Interviewer: The target is an Immunity 22 family protein from Bacillota, or one domain of it: MEKQGWVSVWLGNINDEDSIGEYVDLTYDEDGESVPSQFFIDFKIDVDETDEDTIEKEVYKNSSSDIATLLDGCSYEEIVIPKIQKSINLKKSYNAVILIYNFQYQNEISSTGAFDFITATNYE

The starting design is a nanobody: EVQLVESGGGVVQPGGSLRLSCAASGFRLSDYAMYWYRQAAGIERELIASINRRGRTDYVDSVKGRFTISRDNSENTMYLQMNSLRAEDTGLYYCARGRGKGGRAPAFIEYWGQGTLVTVSS

How does it sit?

Designer: All structures and binding outcomes here are computed, not measured. Numbering is sequential along each chain. In the binder's CDR2 loop, N52 hydrogen-bonds to target E17, while R53, R54 and R56 form salt bridges across the target's acidic E17, D18, E58 and D72. In CDR3, R99 pairs with target E78, F108 rests against target T54, S75, Y76 and Y101, and the backbone hydrogen-bonds to target D53, G73 and S75.

Interviewer: Would you expect R99->K, G100->S and F108->H together to weaken binding?

Designer: Yes, much weaker binding is expected. This candidate cannot be placed reliably. The mutations alter the binder residues surrounding target S75 and Y76, so they may disturb that fit, but none can be blamed individually.

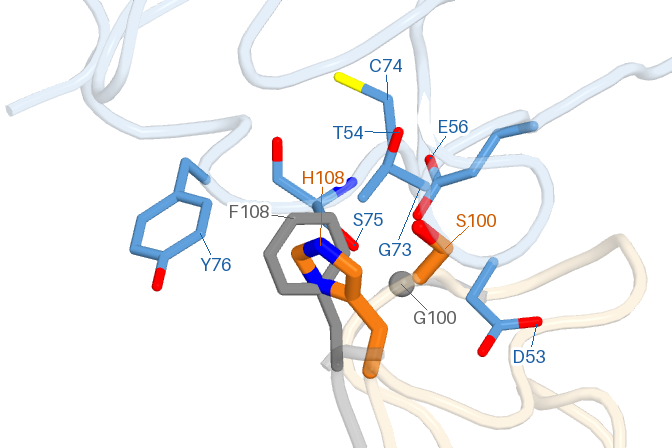
F108->H and G100->S on the earlier pose near target S75 and Y76, with old side chains gray, new ones orange and target residues blue. Throughout, dashed lines are the polar contacts of just the one model drawn; a bond that most other predictions lack is treated as absent in the text.

Interviewer: What is the verdict on R53->H?

Designer: It is predicted to be neutral, so R53 stays. Histidine gives up arginine's salt bridges to target E58 and D72, only grazing D72. Binder R56 switches from target D18 to E58, which may compensate.

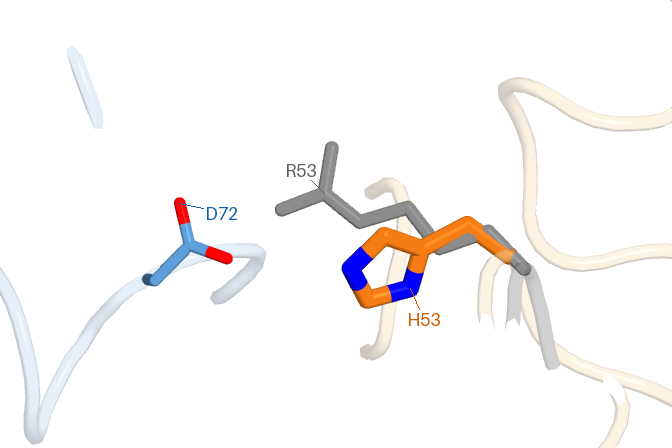
R53->H beside target D72, with the old binder overlaid on the new pose.

Interviewer: Rank K101->Q with A107->R against the starting design.

Designer: The starting design is predicted to bind far more strongly. Its K101 and A107 make backbone hydrogen bonds with target G73 and D53. The candidate has no trustworthy pose, so contacts cannot explain the drop.

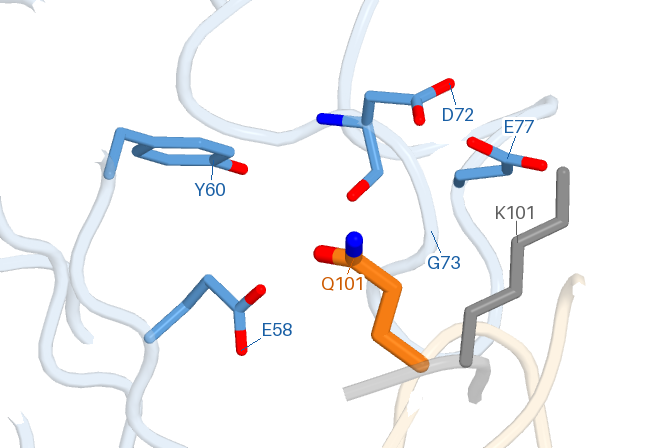
K101->Q on the earlier pose near target D72, G73 and E77.

Interviewer: Is weaker binding predicted for P106->L?

Designer: No, much better binding is predicted, making this the best design so far. Both residues lie against target D53, but leucine adds a backbone hydrogen bond to it. Proline lacks a backbone NH, so the gain plausibly comes from the main chain.

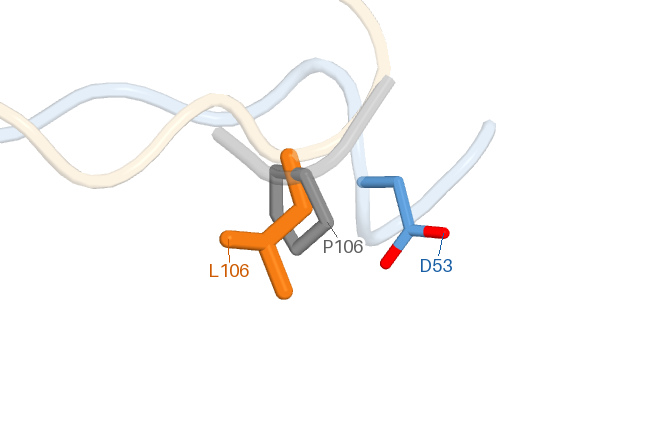
P106->L beside target D53.

Interviewer: With L106 carried forward, your verdict on N52->K and R99->I?

Designer: Strongly detrimental in the prediction. Binder position 52 loses its hydrogen bond to target E17, and 99 loses its salt bridge to target E78 while still touching Y76. The pose shifts, also breaking binder R53's salt bridges.

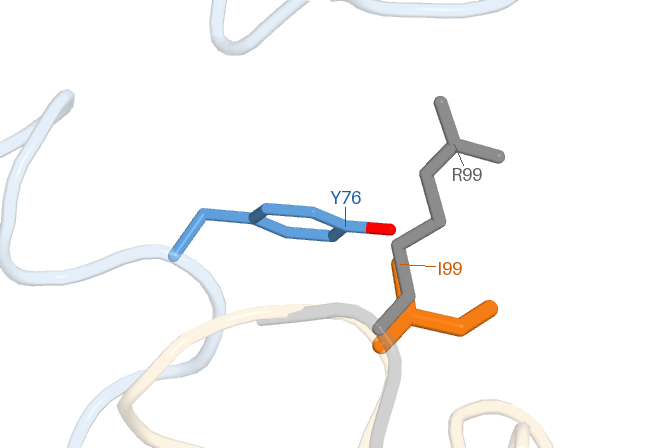
R99->I beside target Y76, with the old binder overlaid on the new pose.

Interviewer: Which is predicted to bind more strongly, the best design so far or a candidate with R53->H, K101->R and L106->R?

Designer: The best design so far, by a wide predicted margin. Binder R101 gains salt bridges to target D72 and E77, and R106 to target D53, but CDR2 loses links to target E17 and D18. New charge pairs apparently need not repay losses elsewhere.

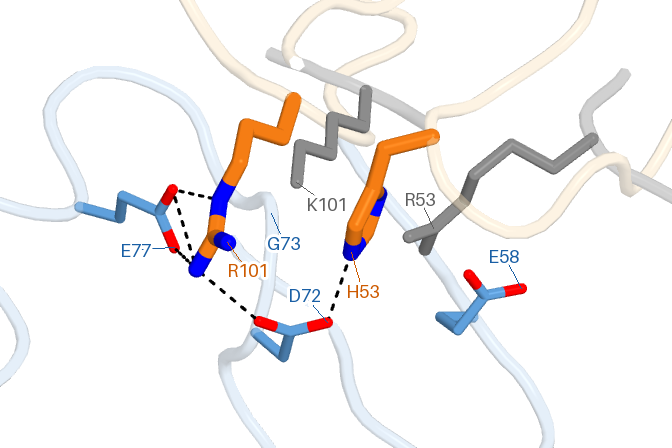
K101->R and R53->H near target E58, D72, G73 and E77.

Interviewer: Would you expect R99->K alone to bind less well?

Designer: Yes, far weaker binding is expected. Lysine keeps the charge and the contact with target Y76, but loses the salt bridge to E78, and the pose moves. Its shorter reach may matter.

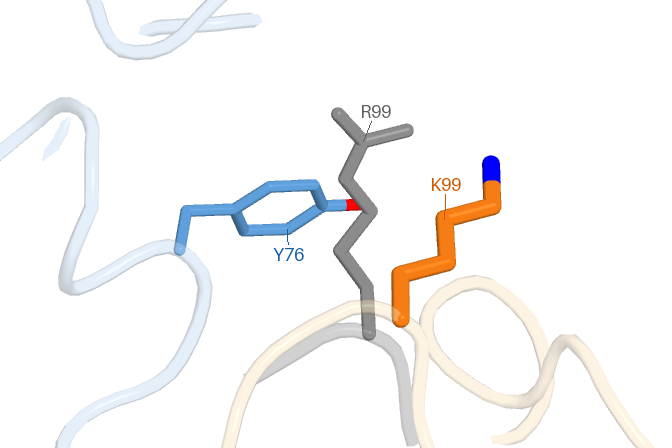
R99->K beside target Y76, with the old binder overlaid on the new pose.

Interviewer: Your verdict on N52->K, K101->Y and F108->I?

Designer: Predicted to be very detrimental. The mutations remove the amide that bonds to target E17 and the ring lying against target Y76 and Y101. Either could matter, as could the new tyrosine, but the candidate's placement is uncertain.

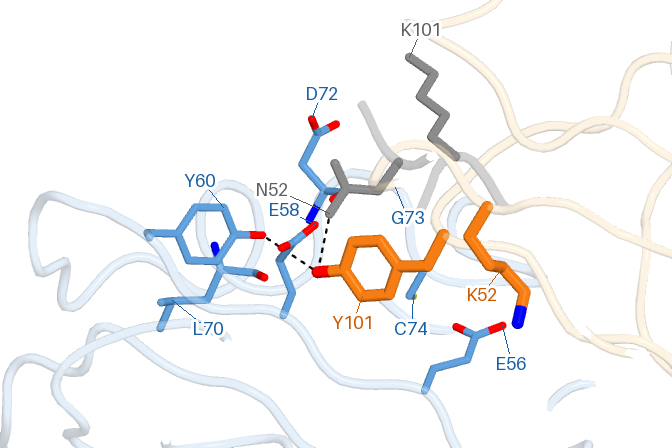
K101->Y and N52->K near target E58, Y60, D72 and G73.

Interviewer: Rank R99->L, G100->S and A105->Y against the best design so far.

Designer: The candidate falls far behind in predicted binding. Leucine cannot keep the salt bridge to target E78, and larger residues may crowd target S75, T54 and E56, where binder G100 and A105 sit. Without a dependable pose, that is conjecture.

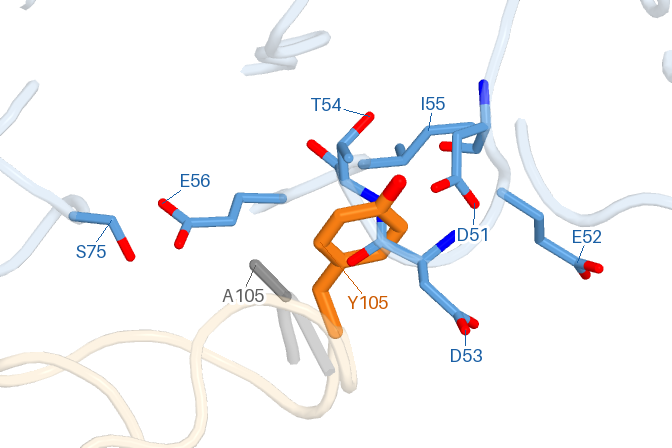
A105->Y on the earlier pose near target T54 and E56.

Interviewer: Would you expect a loss from R54->F with G102->I?

Designer: No, better binding is expected, and both carry forward. Binder F54 trades salt bridges to target E17 and E58 for packing against E58. Where glycine only skims the surface, I102 settles against target E56, K57, E58, G73 and C74, with a backbone hydrogen bond to G73. Filling that space may help, though neither mutation is isolated.

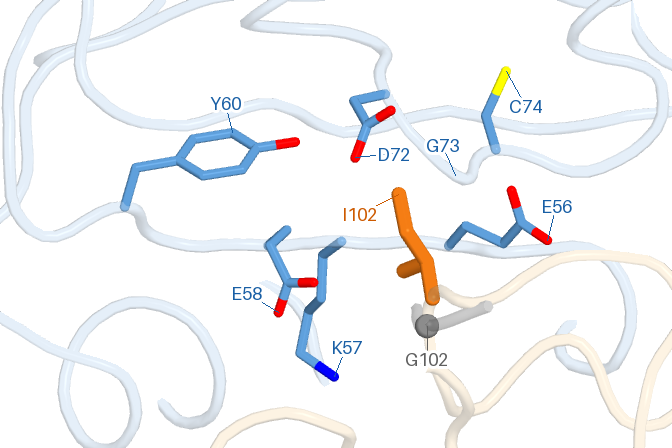
G102->I among target E56, K57, E58, G73 and C74.

Interviewer: And the verdict on R53->Y?

Designer: A large predicted loss. Tyrosine finds no lasting contact, giving up the salt bridges to target E58 and D72. Histidine's earlier tolerance may reflect its smaller ring or the compensation by binder R56.

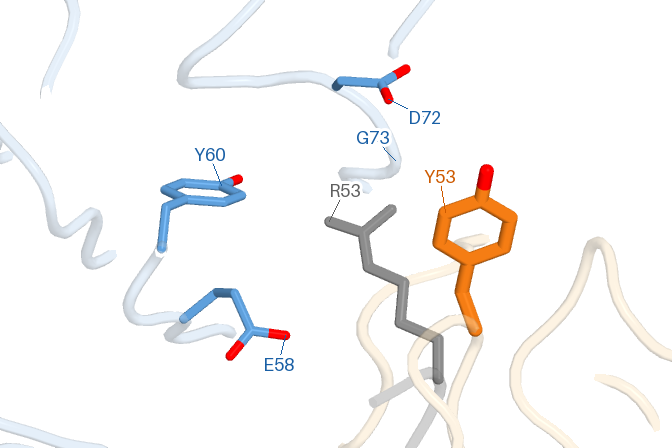
R53->Y near target E58 and D72.

Interviewer: How does a candidate with K101->H, G103->W and A105->W rank?

Designer: The best design so far is predicted to bind much more strongly. Its small G103 and A105 lie beside target E56, where tryptophans may not fit, though the candidate's pose is too uncertain to tell.

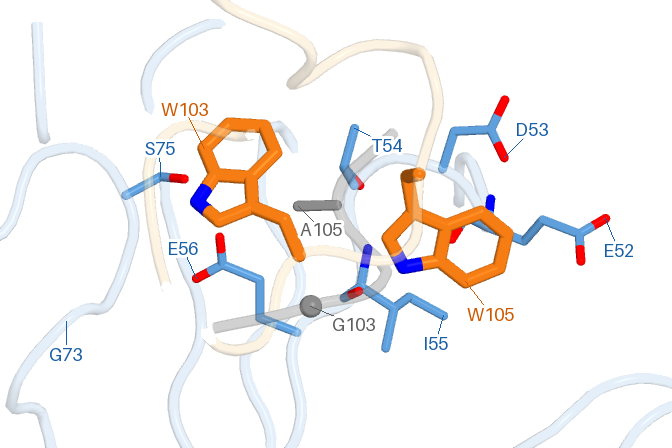
A105->W and G103->W on the earlier pose near target I55 and E56.

Interviewer: Would you expect R53->L, G103->E and A105->L to weaken binding?

Designer: Yes, a steep drop is expected. No reliable pose emerges, but L53 cannot keep the salt bridges to target E58 and D72, and binder E103 might be repelled by target E56.

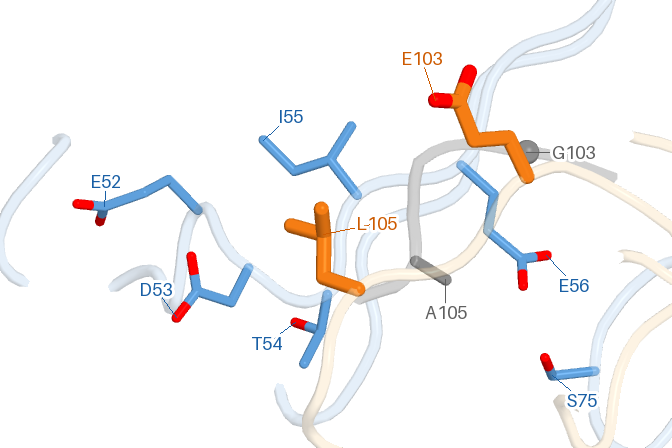
A105->L and G103->E near target T54, I55 and E56.

Interviewer: Your verdict on R28->T?

Designer: Neutral in the prediction, so R28 stays. Neither residue at this CDR1 position keeps in touch with the target, which probably explains the indifference.

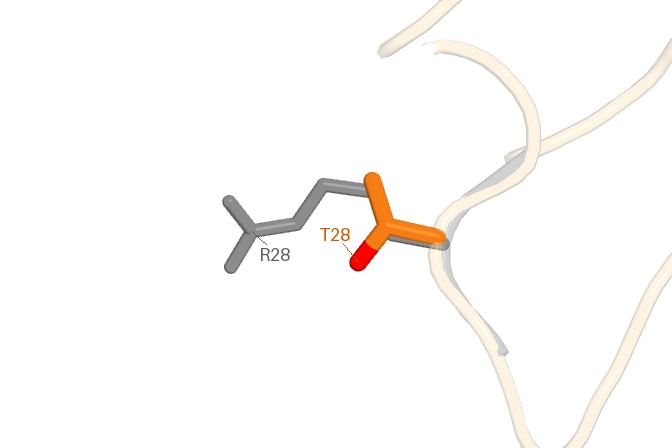
R28->T, with no target residue close enough to draw.

Interviewer: Rank F54->R, R99->I and A107->R against the best design so far.

Designer: The candidate is predicted to bind more strongly, and all its mutations carry forward. Binder R54 regains its salt bridge to target E58, while I99 stays against target Y76 but loses E78. R107 keeps alanine's backbone bond and adds salt bridges to target D51 and D53. Both I99 and R107 also appear in poorer candidates, so context seems to matter.

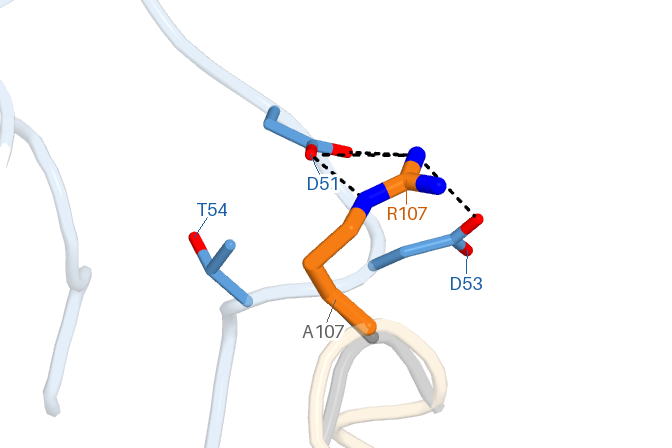
A107->R beside target D51, D53 and T54.

Interviewer: Is weaker binding expected from N52->T, I102->S and F108->G?

Designer: Yes, far weaker binding is predicted. The pose is unresolved, but shrinking these side chains probably sacrifices packing around target C74 and Y76, and perhaps the hydrogen bond to E17.

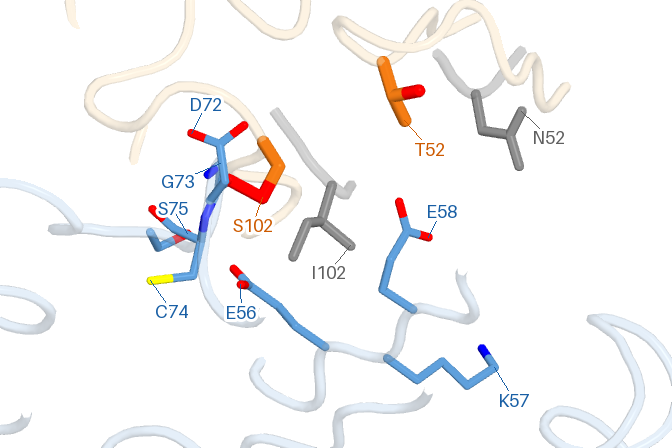
I102->S and N52->T near target E58, G73 and C74.

Interviewer: What is the verdict on G103->K with F108->Y?

Designer: Predicted to be highly detrimental. Binder G103 only brushes target I55 and E56 but may lend flexibility, while a hydroxyl at 108 may not fit beside target Y76 and Y101. There is no firm pose to decide between them.

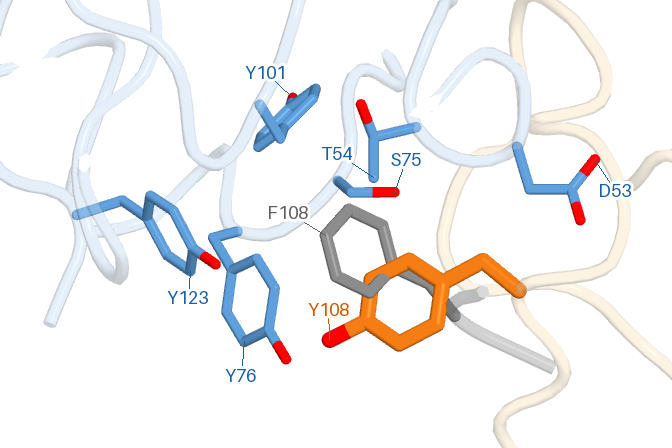
F108->Y on the earlier pose near target S75, Y76 and Y101.

Interviewer: Where do R53->I, I102->L and R104->T together rank?

Designer: Far below the best design so far in predicted binding. Binder R104 hardly meets the target, so likelier causes are losing R53's salt bridges or reshaping the side chain against target G73 and C74. The candidate's placement remains doubtful.

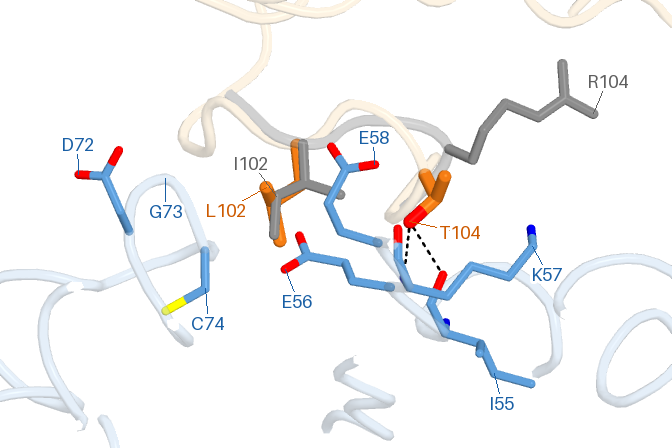
I102->L and R104->T near target I55, E58, G73 and C74.

Interviewer: Which design is best overall?

Designer: The one carrying R99->I, G102->I, P106->L and A107->R. It has a confidently modelled interface and is predicted to bind far better than the start: EVQLVESGGGVVQPGGSLRLSCAASGFRLSDYAMYWYRQAAGIERELIASINRRGRTDYVDSVKGRFTISRDNSENTMYLQMNSLRAEDTGLYYCARGIGKIGRALRFIEYWGQGTLVTVSS

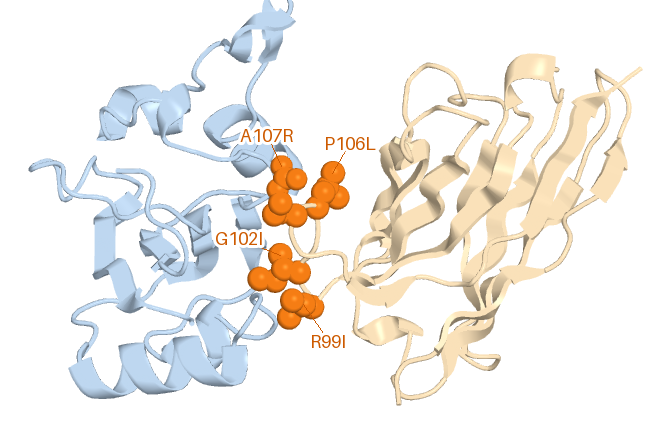
The final complex, with the target pale blue, the binder pale orange and side chains that differ from the start as orange spheres.

Interviewer: What does this target want from a binder?

Designer: The predictions favor well-placed arginines facing its acidic surface: binder R53, R54 and R56 toward target E58, D72, E17 and D18, and R107 toward target D51 and D53, with N52 hydrogen-bonding to target E17. They also favor CDR3 backbone bonds to target D53, G73 and S75, with leucine over proline at 106 the clearest single gain. For packing, they favor I102 against target G73 and C74, and F108 against target Y76 and Y101. Position 99 takes arginine or, in a suitable context, isoleucine.

They disfavor lysine at binder 99 and tyrosine at 53. Replacing F108 or enlarging G100, G103 or A105 also looks risky, though that evidence comes only from combined mutations.